Engineer: A tryptophan, with an arginine beside it, marks this site on the target, a MYB-related protein from durum wheat.

The target sequence, possibly a single domain, is: MIPLAPPCHTMFLEGLEKYGRGDWRNISRWSVKTRTPTQVASHAQKYFIRQANAATRGDSKRKSIHDITNP

The starting 74-residue minibinder is: SADDLVEDIEKLIEKAEGAVEAGDKREIARIAAKLRAKIKKLKKKAAKTGSVKARITIEIGTNVLSLLLDELRS

Predicted starting complex, target first:
Amino acid sequence: MIPLAPPCHTMFLEGLEKYGRGDWRNISRWSVKTRTPTQVASHAQKYFIRQANAATRGDSKRKSIHDITNP
Amino acid sequence: SADDLVEDIEKLIEKAEGAVEAGDKREIARIAAKLRAKIKKLKKKAAKTGSVKARITIEIGTNVLSLLLDELRS
Repeated sequence: MIPLAPPCHTMFLEGLEKYGRGDWRNISRWSVKTRTPTQVASHAQKYFIRQANAATRGDSKRKSIHDITNP
Repeated sequence: SADDLVEDIEKLIEKAEGAVEAGDKREIARIAAKLRAKIKKLKKKAAKTGSVKARITIEIGTNVLSLLLDELRS
């Protein structure tokens, strides 16, 4: 399944800021509008996982402690 | 493994999208039961690992489970 198109993703992000994560019914009803709450939650899972993966790839600043290497 | 459970839940959530769109309450009920079981197992593993992916998946999976149960009541 491809991610939401750019206009829909923008609405998803605005709804997320306005209603908070977990309120998929309101995000669906008032922000995304073209997707069911289940579809919005599904998109959120993929988005949050992608954000977490990007953090480990170095696209974001590292925030975890570094593993100690052998001398 | 925790990564297997995360993947299983992701697939169940995707199936849930289609089942809800189709209004297929039998399939919705089947997915809800599997989702509940997988989330329970992942919670146990996540308590030891601290995995961010696991926490996200538990959170979203729990939200989707609640949405599916609402569909069955409507």

How do they meet?

Analyst: Binder helix 1 lies along target Thr38, Gln39, Ser42, Gln45 and Lys46. Helix 3 covers target Trp24, Phe48 and Ile49, and forms salt bridges with Arg21 and Arg25. All structures and binding outcomes here are computed, with no experimental backing.

Engineer: Each round changes the best binder so far, the incumbent. True or false: Glu10Asp/Glu17Trp is predicted to outperform the starting design.

Analyst: False, it underperforms badly. Binder Glu17 lies against target Met1, Thr38 and Gln39 and hydrogen-bonds to Ser42, whereas tryptophan rests only on Thr36 and Thr38. Binder Asp10 trades target Gln45 for a salt bridge with Lys46. The new contacts apparently cannot replace the polar ones given up.

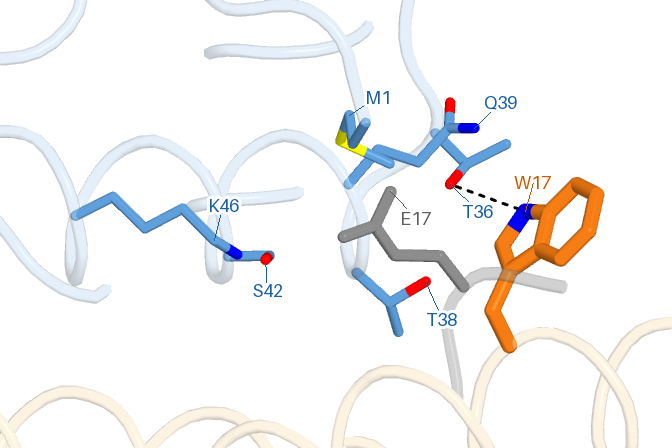
Glu17Trp near target Thr36, Thr38 and Ser42, with the old side chain gray, the new one orange and target residues blue. Dashes in these pictures mark polar contacts in a single prediction; the discussion ignores those that don't recur across predictions.

Engineer: True or false: Glu21His/Ile60Met changes predicted binding very little.

Analyst: False, it deteriorates sharply. In the incumbent, Glu21 hydrogen-bonds to target Gln39, and Ile60 nestles among target Trp24, Ala41, Gln45 and Phe48. Flexible methionine may fit there less well than branched isoleucine, but the variant has no reliable pose to inspect.

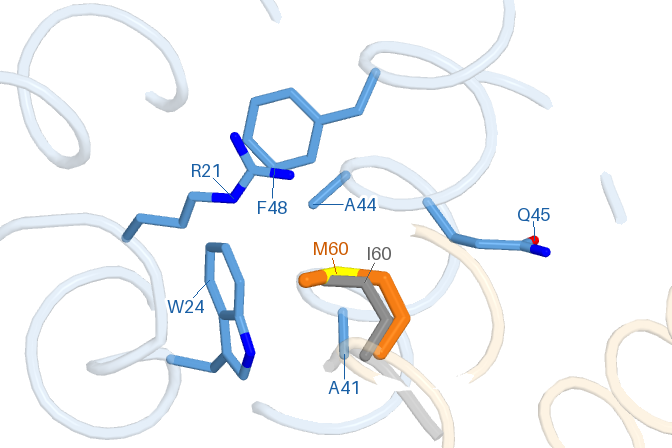
Ile60Met among target Trp24, Ala41, Gln45 and Phe48.

Engineer: Does Glu21Asp/Ile60Val lose affinity?

Analyst: Yes, predicted affinity falls steeply. Binder Asp21 keeps the hydrogen bond to target Gln39. Valine still meets target Ala41, Gln45 and Phe48 but, one carbon smaller, misses Trp24. That suggests reaching the indole ring matters, though the changes cannot be judged separately.

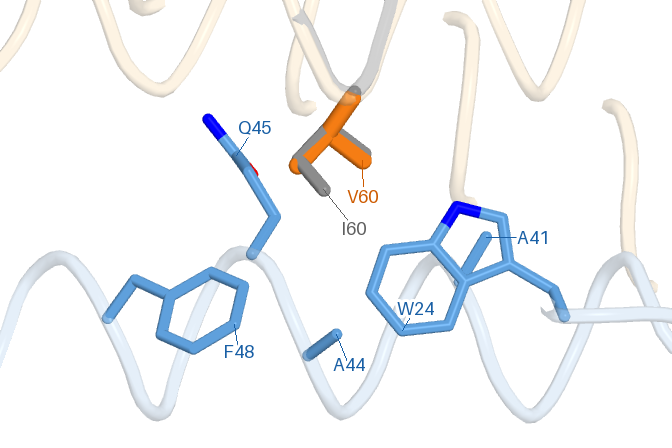
Ile60Val with target Trp24, Ala41 and Phe48.

Engineer: What's the likely effect of Glu14Ser/Leu67Phe?

Analyst: A large predicted loss in binding. Phenylalanine keeps leucine's contacts with target Arg25 and Pro37 and adds Thr38. Serine, however, gives up the salt bridge to target Lys46, and binder Glu10 and Glu17 lose their hydrogen bonds. Extra packing seems a poor exchange for these links along helix 1.

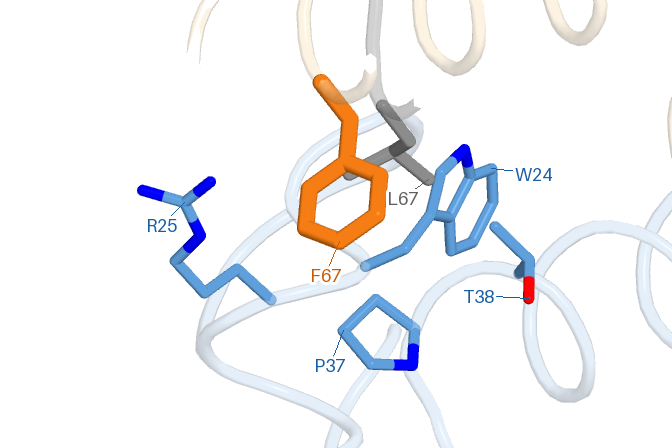
Leu67Phe beside target Arg25, Pro37 and Thr38.

Engineer: I'm curious whether Glu59Trp/Leu67Ser holds the target more firmly than the incumbent does.

Analyst: No, far less firmly in the prediction, and its placement is uncertain. The changes remove the charge that pairs with target Arg21 and the leucine covering Arg25 and Pro37. Either loss could loosen helix 3.

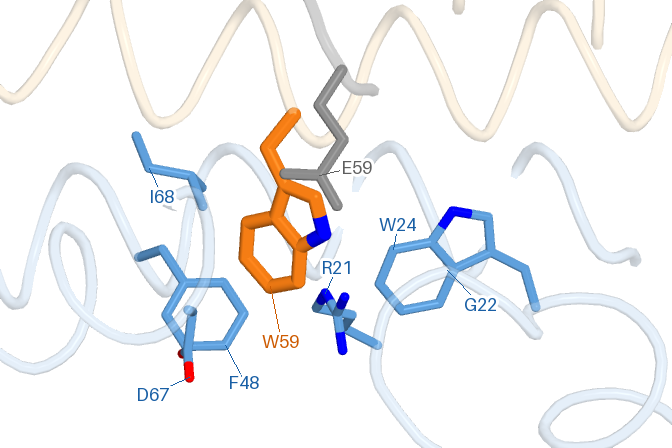
Glu59Trp near target Arg21, Trp24 and Phe48.

Engineer: True or false: Ala16Glu/Glu17Asn would outperform the incumbent.

Analyst: False, it is expected to bind less well. Binder Glu16 gains a hydrogen bond to target Thr38, which alanine only grazes. But the shortened side chain at binder position 17 retains only target Gln39, and binder Glu10 loses its hydrogen bond to target Gln45. Asparagine may lack the reach for this patch.

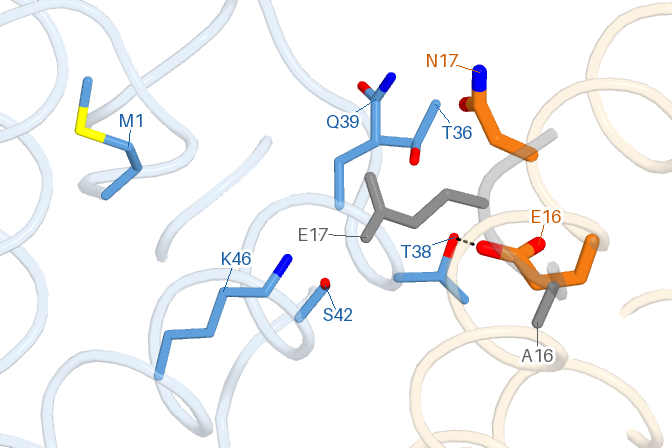
Ala16Glu/Glu17Asn facing target Thr38, Gln39 and Ser42.

Engineer: True or false: Glu21Pro/Ile56Gln makes little difference to modelled binding.

Analyst: False, it deteriorates greatly. Binder Ile56 sits against target Phe48 and Ile49, while polar glutamine merely brushes that area. Proline loses the hydrogen bond to target Gln39 and may strain helix 1. Binder Ile60 also slips off target Trp24.

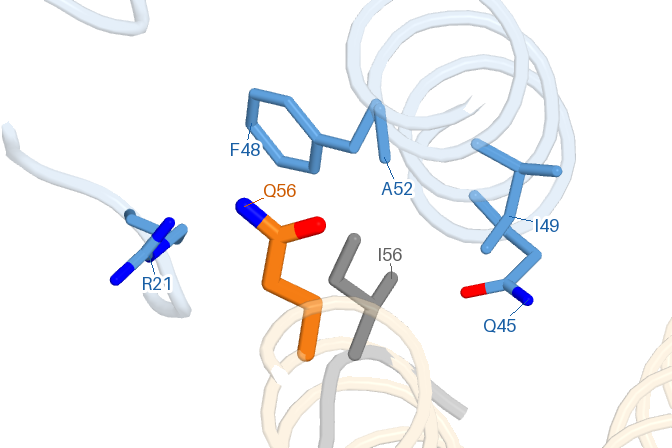
Ile56Gln near target Phe48, Ile49 and Ala52.

Engineer: Does Glu17Leu/Ile56Val lose affinity?

Analyst: Yes, the predicted loss is large, and no dependable bound arrangement emerges. Leucine cannot reproduce glutamate's hydrogen bond to target Ser42, and valine offers less surface to target Phe48 and Ile49. Both are plausible causes.

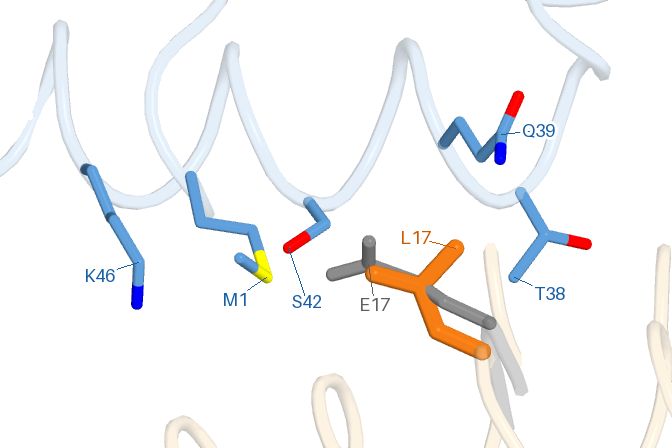
Glu17Leu beside target Thr38, Gln39 and Ser42.

Engineer: What's the likely effect of Glu14Gln/Asp70Glu?

Analyst: A loss in computed binding. Binder Glu70 preserves the salt bridge with target Arg25. Neutral Gln14 loses the one with target Lys46 and lies against target Met1 instead, while binder Glu10 loses its hydrogen bond. Since glutamine is about glutamate's size, the missing charge is a reasonable suspect.

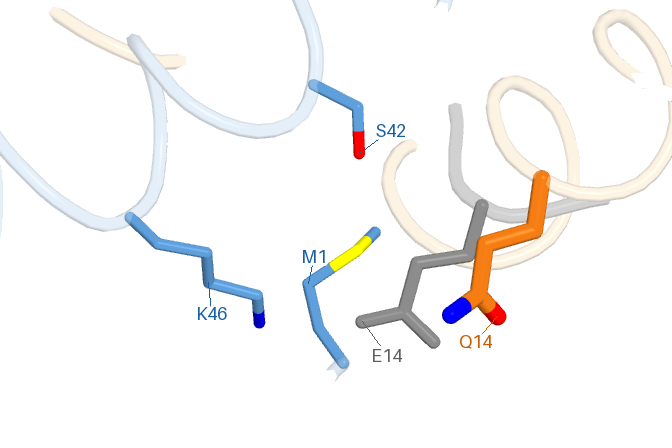
Glu14Gln with target Met1, Ser42 and Lys46.

Engineer: Does Thr57His/Asn63Phe leave the target more firmly bound?

Analyst: No, much less firmly, as modelled. Histidine keeps threonine's hydrogen bond to target Gln45. Phenylalanine contacts target Trp24, Arg25 and Ala41 but cannot make asparagine's hydrogen bond to Trp24. Its bulk may also displace neighbours, since binder Ile60 leaves target Phe48 and binder Leu67 leaves target Arg25.

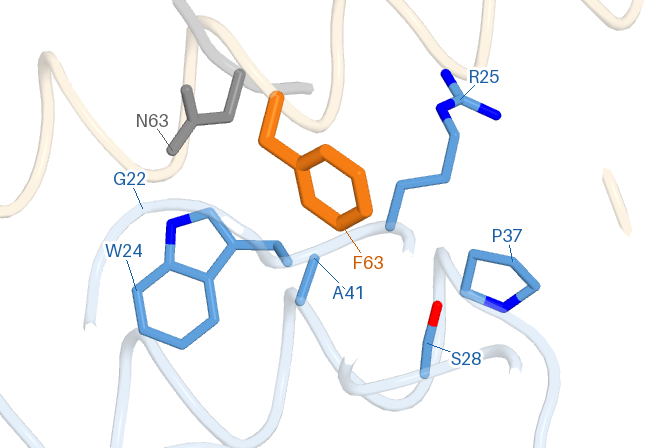
Asn63Phe beside target Trp24, Arg25 and Ala41.

Engineer: True or false: Val52Ile/Thr57Ser would outperform the incumbent.

Analyst: True, predicted binding improves, and this variant replaces the starting design as incumbent. The contacts don't explain why. Binder Ile52, like valine, only skims target Ala52, while binder Ser57 and Glu10 both lack the earlier hydrogen bonds to target Gln45.

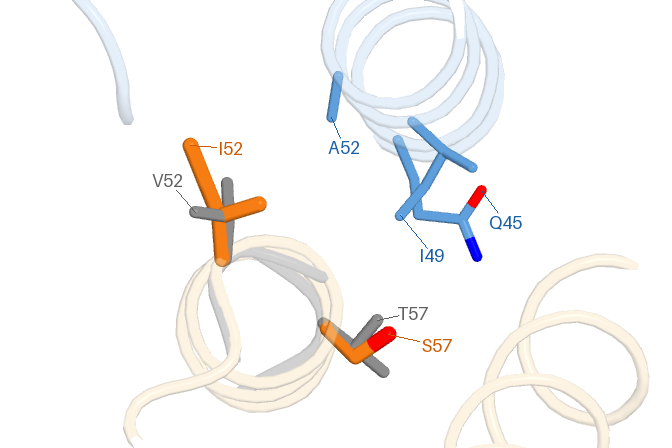
Val52Ile/Thr57Ser near target Gln45, Ile49 and Ala52.

Engineer: True or false: Val20Gln/Ile56Met changes binding very little against this new incumbent.

Analyst: False, predicted binding deteriorates. Binder Gln20 turns a glancing contact with target Thr38 into a hydrogen bond. Methionine keeps target Phe48 but exchanges Ile49 for Arg21. Uncovering that hydrophobic isoleucine may cost more than the new bond returns.

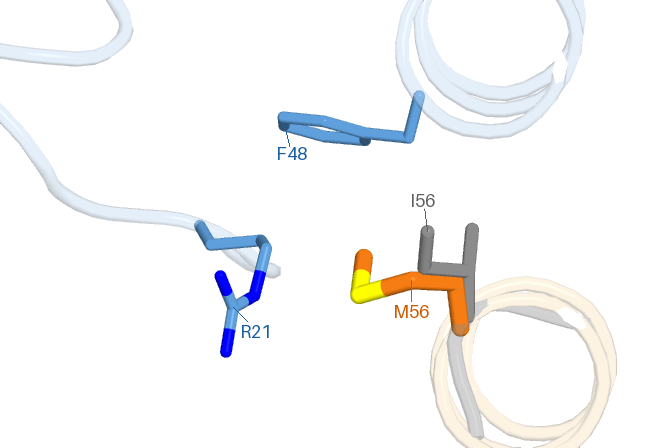
Ile56Met with target Arg21 and Phe48, the old binder laid onto the new pose.

Engineer: Does Ser57Lys/Leu67Gln lose affinity?

Analyst: Yes, heavily in the prediction, which yields no trustworthy pose. Lysine puts a long, charged chain where serine just reaches target Ile49. Glutamine brings a polar amide to leucine's place against target Arg25 and Pro37. Crowding or weaker hydrophobic contact could be responsible.

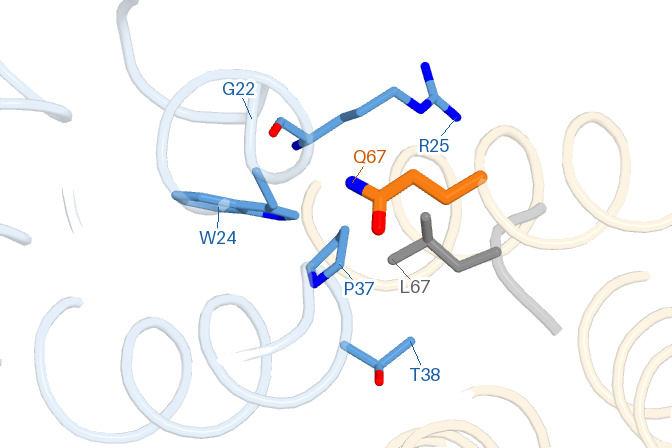
Leu67Gln near target Trp24, Arg25 and Pro37.

Engineer: What's the likely effect of Glu14Asp/Ile56Tyr?

Analyst: A large drop in expected binding. Binder Asp14 retains the salt bridge to target Lys46 and adds a hydrogen bond to Ser42. Tyrosine, like methionine before it, meets target Arg21 and Phe48 but abandons Ile49. That repetition points toward binder position 56, without proving it.

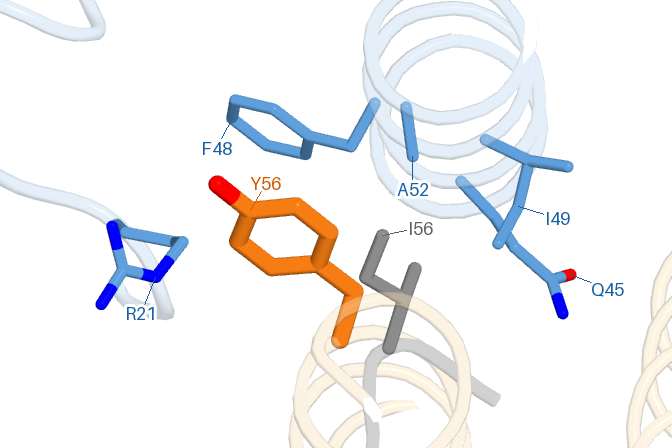
Ile56Tyr among target Arg21, Phe48 and Ile49.

Engineer: I'm curious whether Glu17Lys/Glu59Ile grips the target more firmly.

Analyst: No, its predicted grip is far weaker, with no settled placement. Lysine reverses the charge of the side chain that hydrogen-bonds to target Ser42, and isoleucine cannot form the salt bridge to target Arg21. Losing acids probably suits this basic surface poorly.

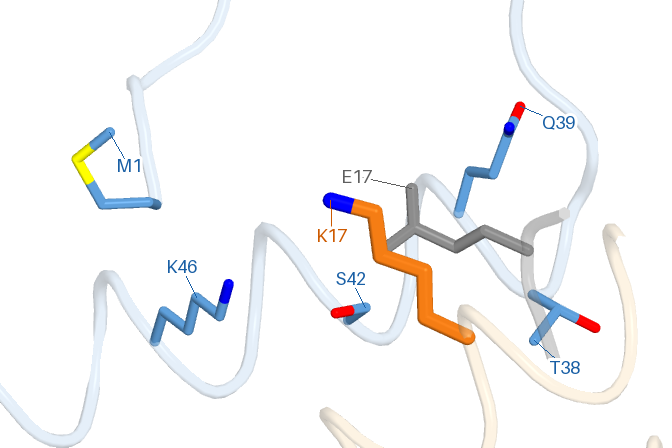
Glu17Lys near target Gln39, Ser42 and Lys46.

Engineer: True or false: Ile60Lys/Asp70Tyr would outperform the incumbent.

Analyst: False, it is computed to bind far worse and cannot be placed reliably. In the incumbent's arrangement, lysine would bring a charge between target Trp24 and Phe48, where shedding water is probably costly. Tyrosine also removes the acidic partner of target Arg25.

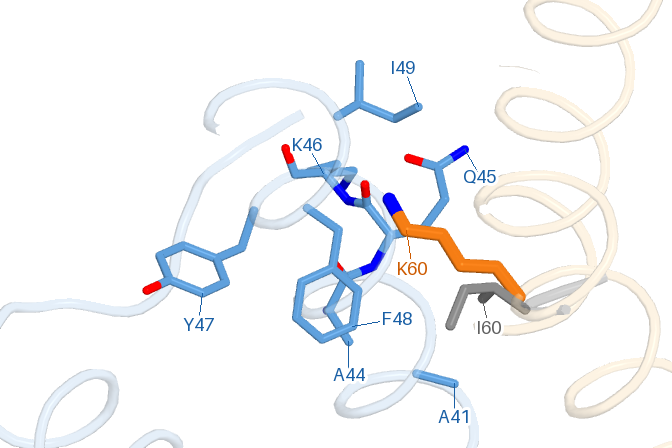
Ile60Lys near target Ala41, Gln45 and Phe48, the variant laid onto the earlier design's pose.

Engineer: True or false: Glu10Thr/Lys53Ala leaves binding much the same.

Analyst: False, predicted binding improves, and both changes join the incumbent. Binder Thr10 hydrogen-bonds to target Gln45, which Glu10 by this point only rests against. Binder Ser57 also gains a hydrogen bond to that glutamine, and Ile56 packs against it. Alanine keeps lysine's contact with target Ile49 without the positive charge. A closer fit around target Gln45 may explain the gain, though neither change is isolated.

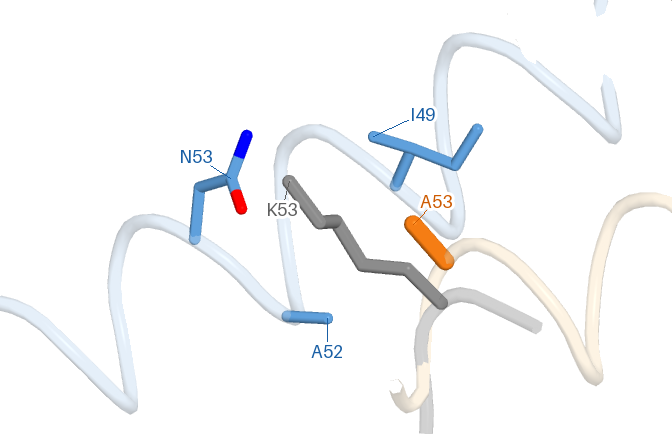
Lys53Ala beside target Ile49, Ala52 and Asn53.

Engineer: Does Glu14Pro/Ile52Ser lose affinity?

Analyst: Yes, modelled affinity falls a long way. Proline loses the salt bridge to target Lys46 and makes no lasting contact. It may distort helix 1 too, as binder Glu17 lets go of target Ser42. Serine scarcely reaches target Ala52, which Ile52 packs against in this incumbent.

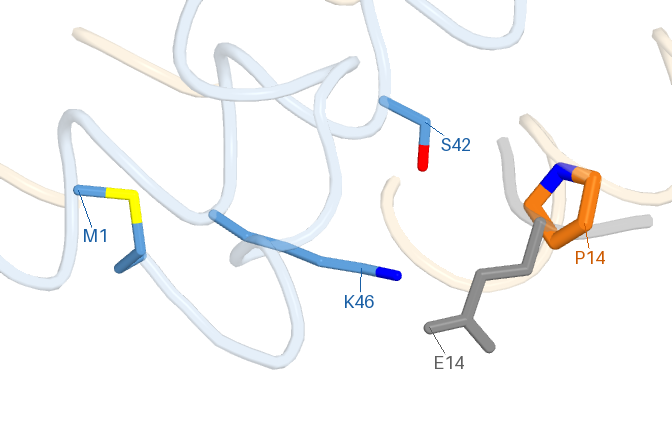
Glu14Pro with target Met1, Ser42 and Lys46.

Engineer: What's the likely effect of Ile56Val/Leu67Gln?

Analyst: A large predicted loss, with no credible pose. Valine trims the side chain lying on target Gln45, Phe48 and Ile49, and glutamine replaces the leucine on Arg25 and Pro37. Helix 3 plausibly loses hydrophobic support at both places.

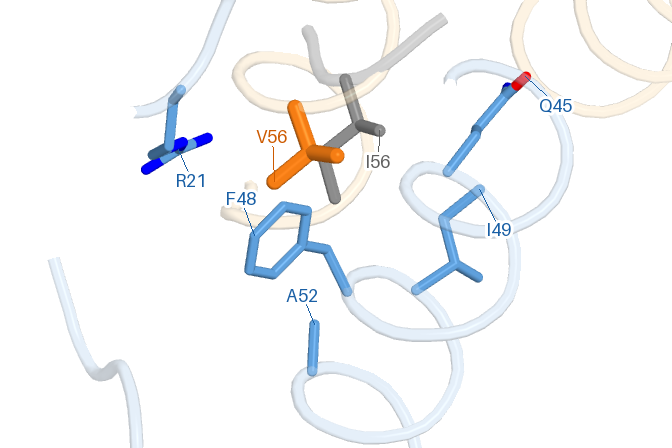
Ile56Val facing target Gln45, Phe48 and Ile49.

Engineer: Which design is best overall?

Analyst: The strongest predicted binder carries Glu10Thr/Val52Ile/Lys53Ala/Thr57Ser, and its sequence is: SADDLVEDITKLIEKAEGAVEAGDKREIARIAAKLRAKIKKLKKKAAKTGSIAARISIEIGTNVLSLLLDELRS

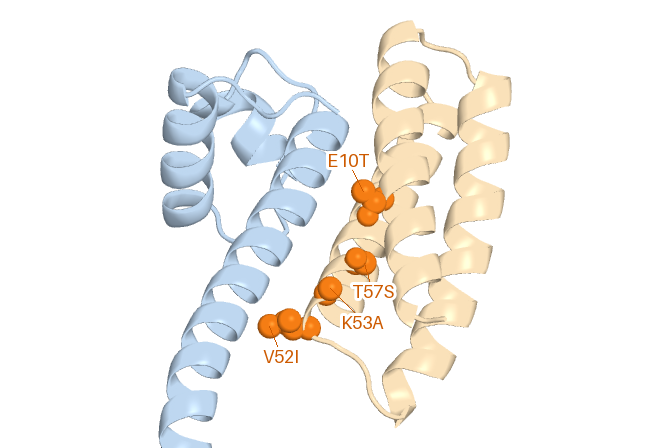
The final complex, with the target pale blue, the binder pale orange and side chains that differ from the start as orange spheres.

Engineer: What does this target want from a binder?

Analyst: The predictions favor branched hydrophobic side chains along binder helix 3: Ile56 on target Phe48 and Ile49, Ile60 between target Trp24 and Phe48, and Leu67 on target Arg25 and Pro37. Among them, binder Asn63 supplies a hydrogen bond to the target's tryptophan.

Around that strip they favor acids, with binder Glu14, Glu59 and Asp70 pairing with target Lys46, Arg21 and Arg25 respectively, and binder Glu17 hydrogen-bonding to target Ser42. Near target Gln45 they favor the small hydroxyl side chains of binder Thr10 and Ser57, with nonpolar Ile52 and Ala53 alongside.

Because the changes come in pairs, each preference is an inference. Still, the predictions argue against resizing binder Ile56 or Ile60, making the hydrophobic strip polar, removing those acids, putting proline in helix 1, or trading hydrogen bonds for aromatic bulk.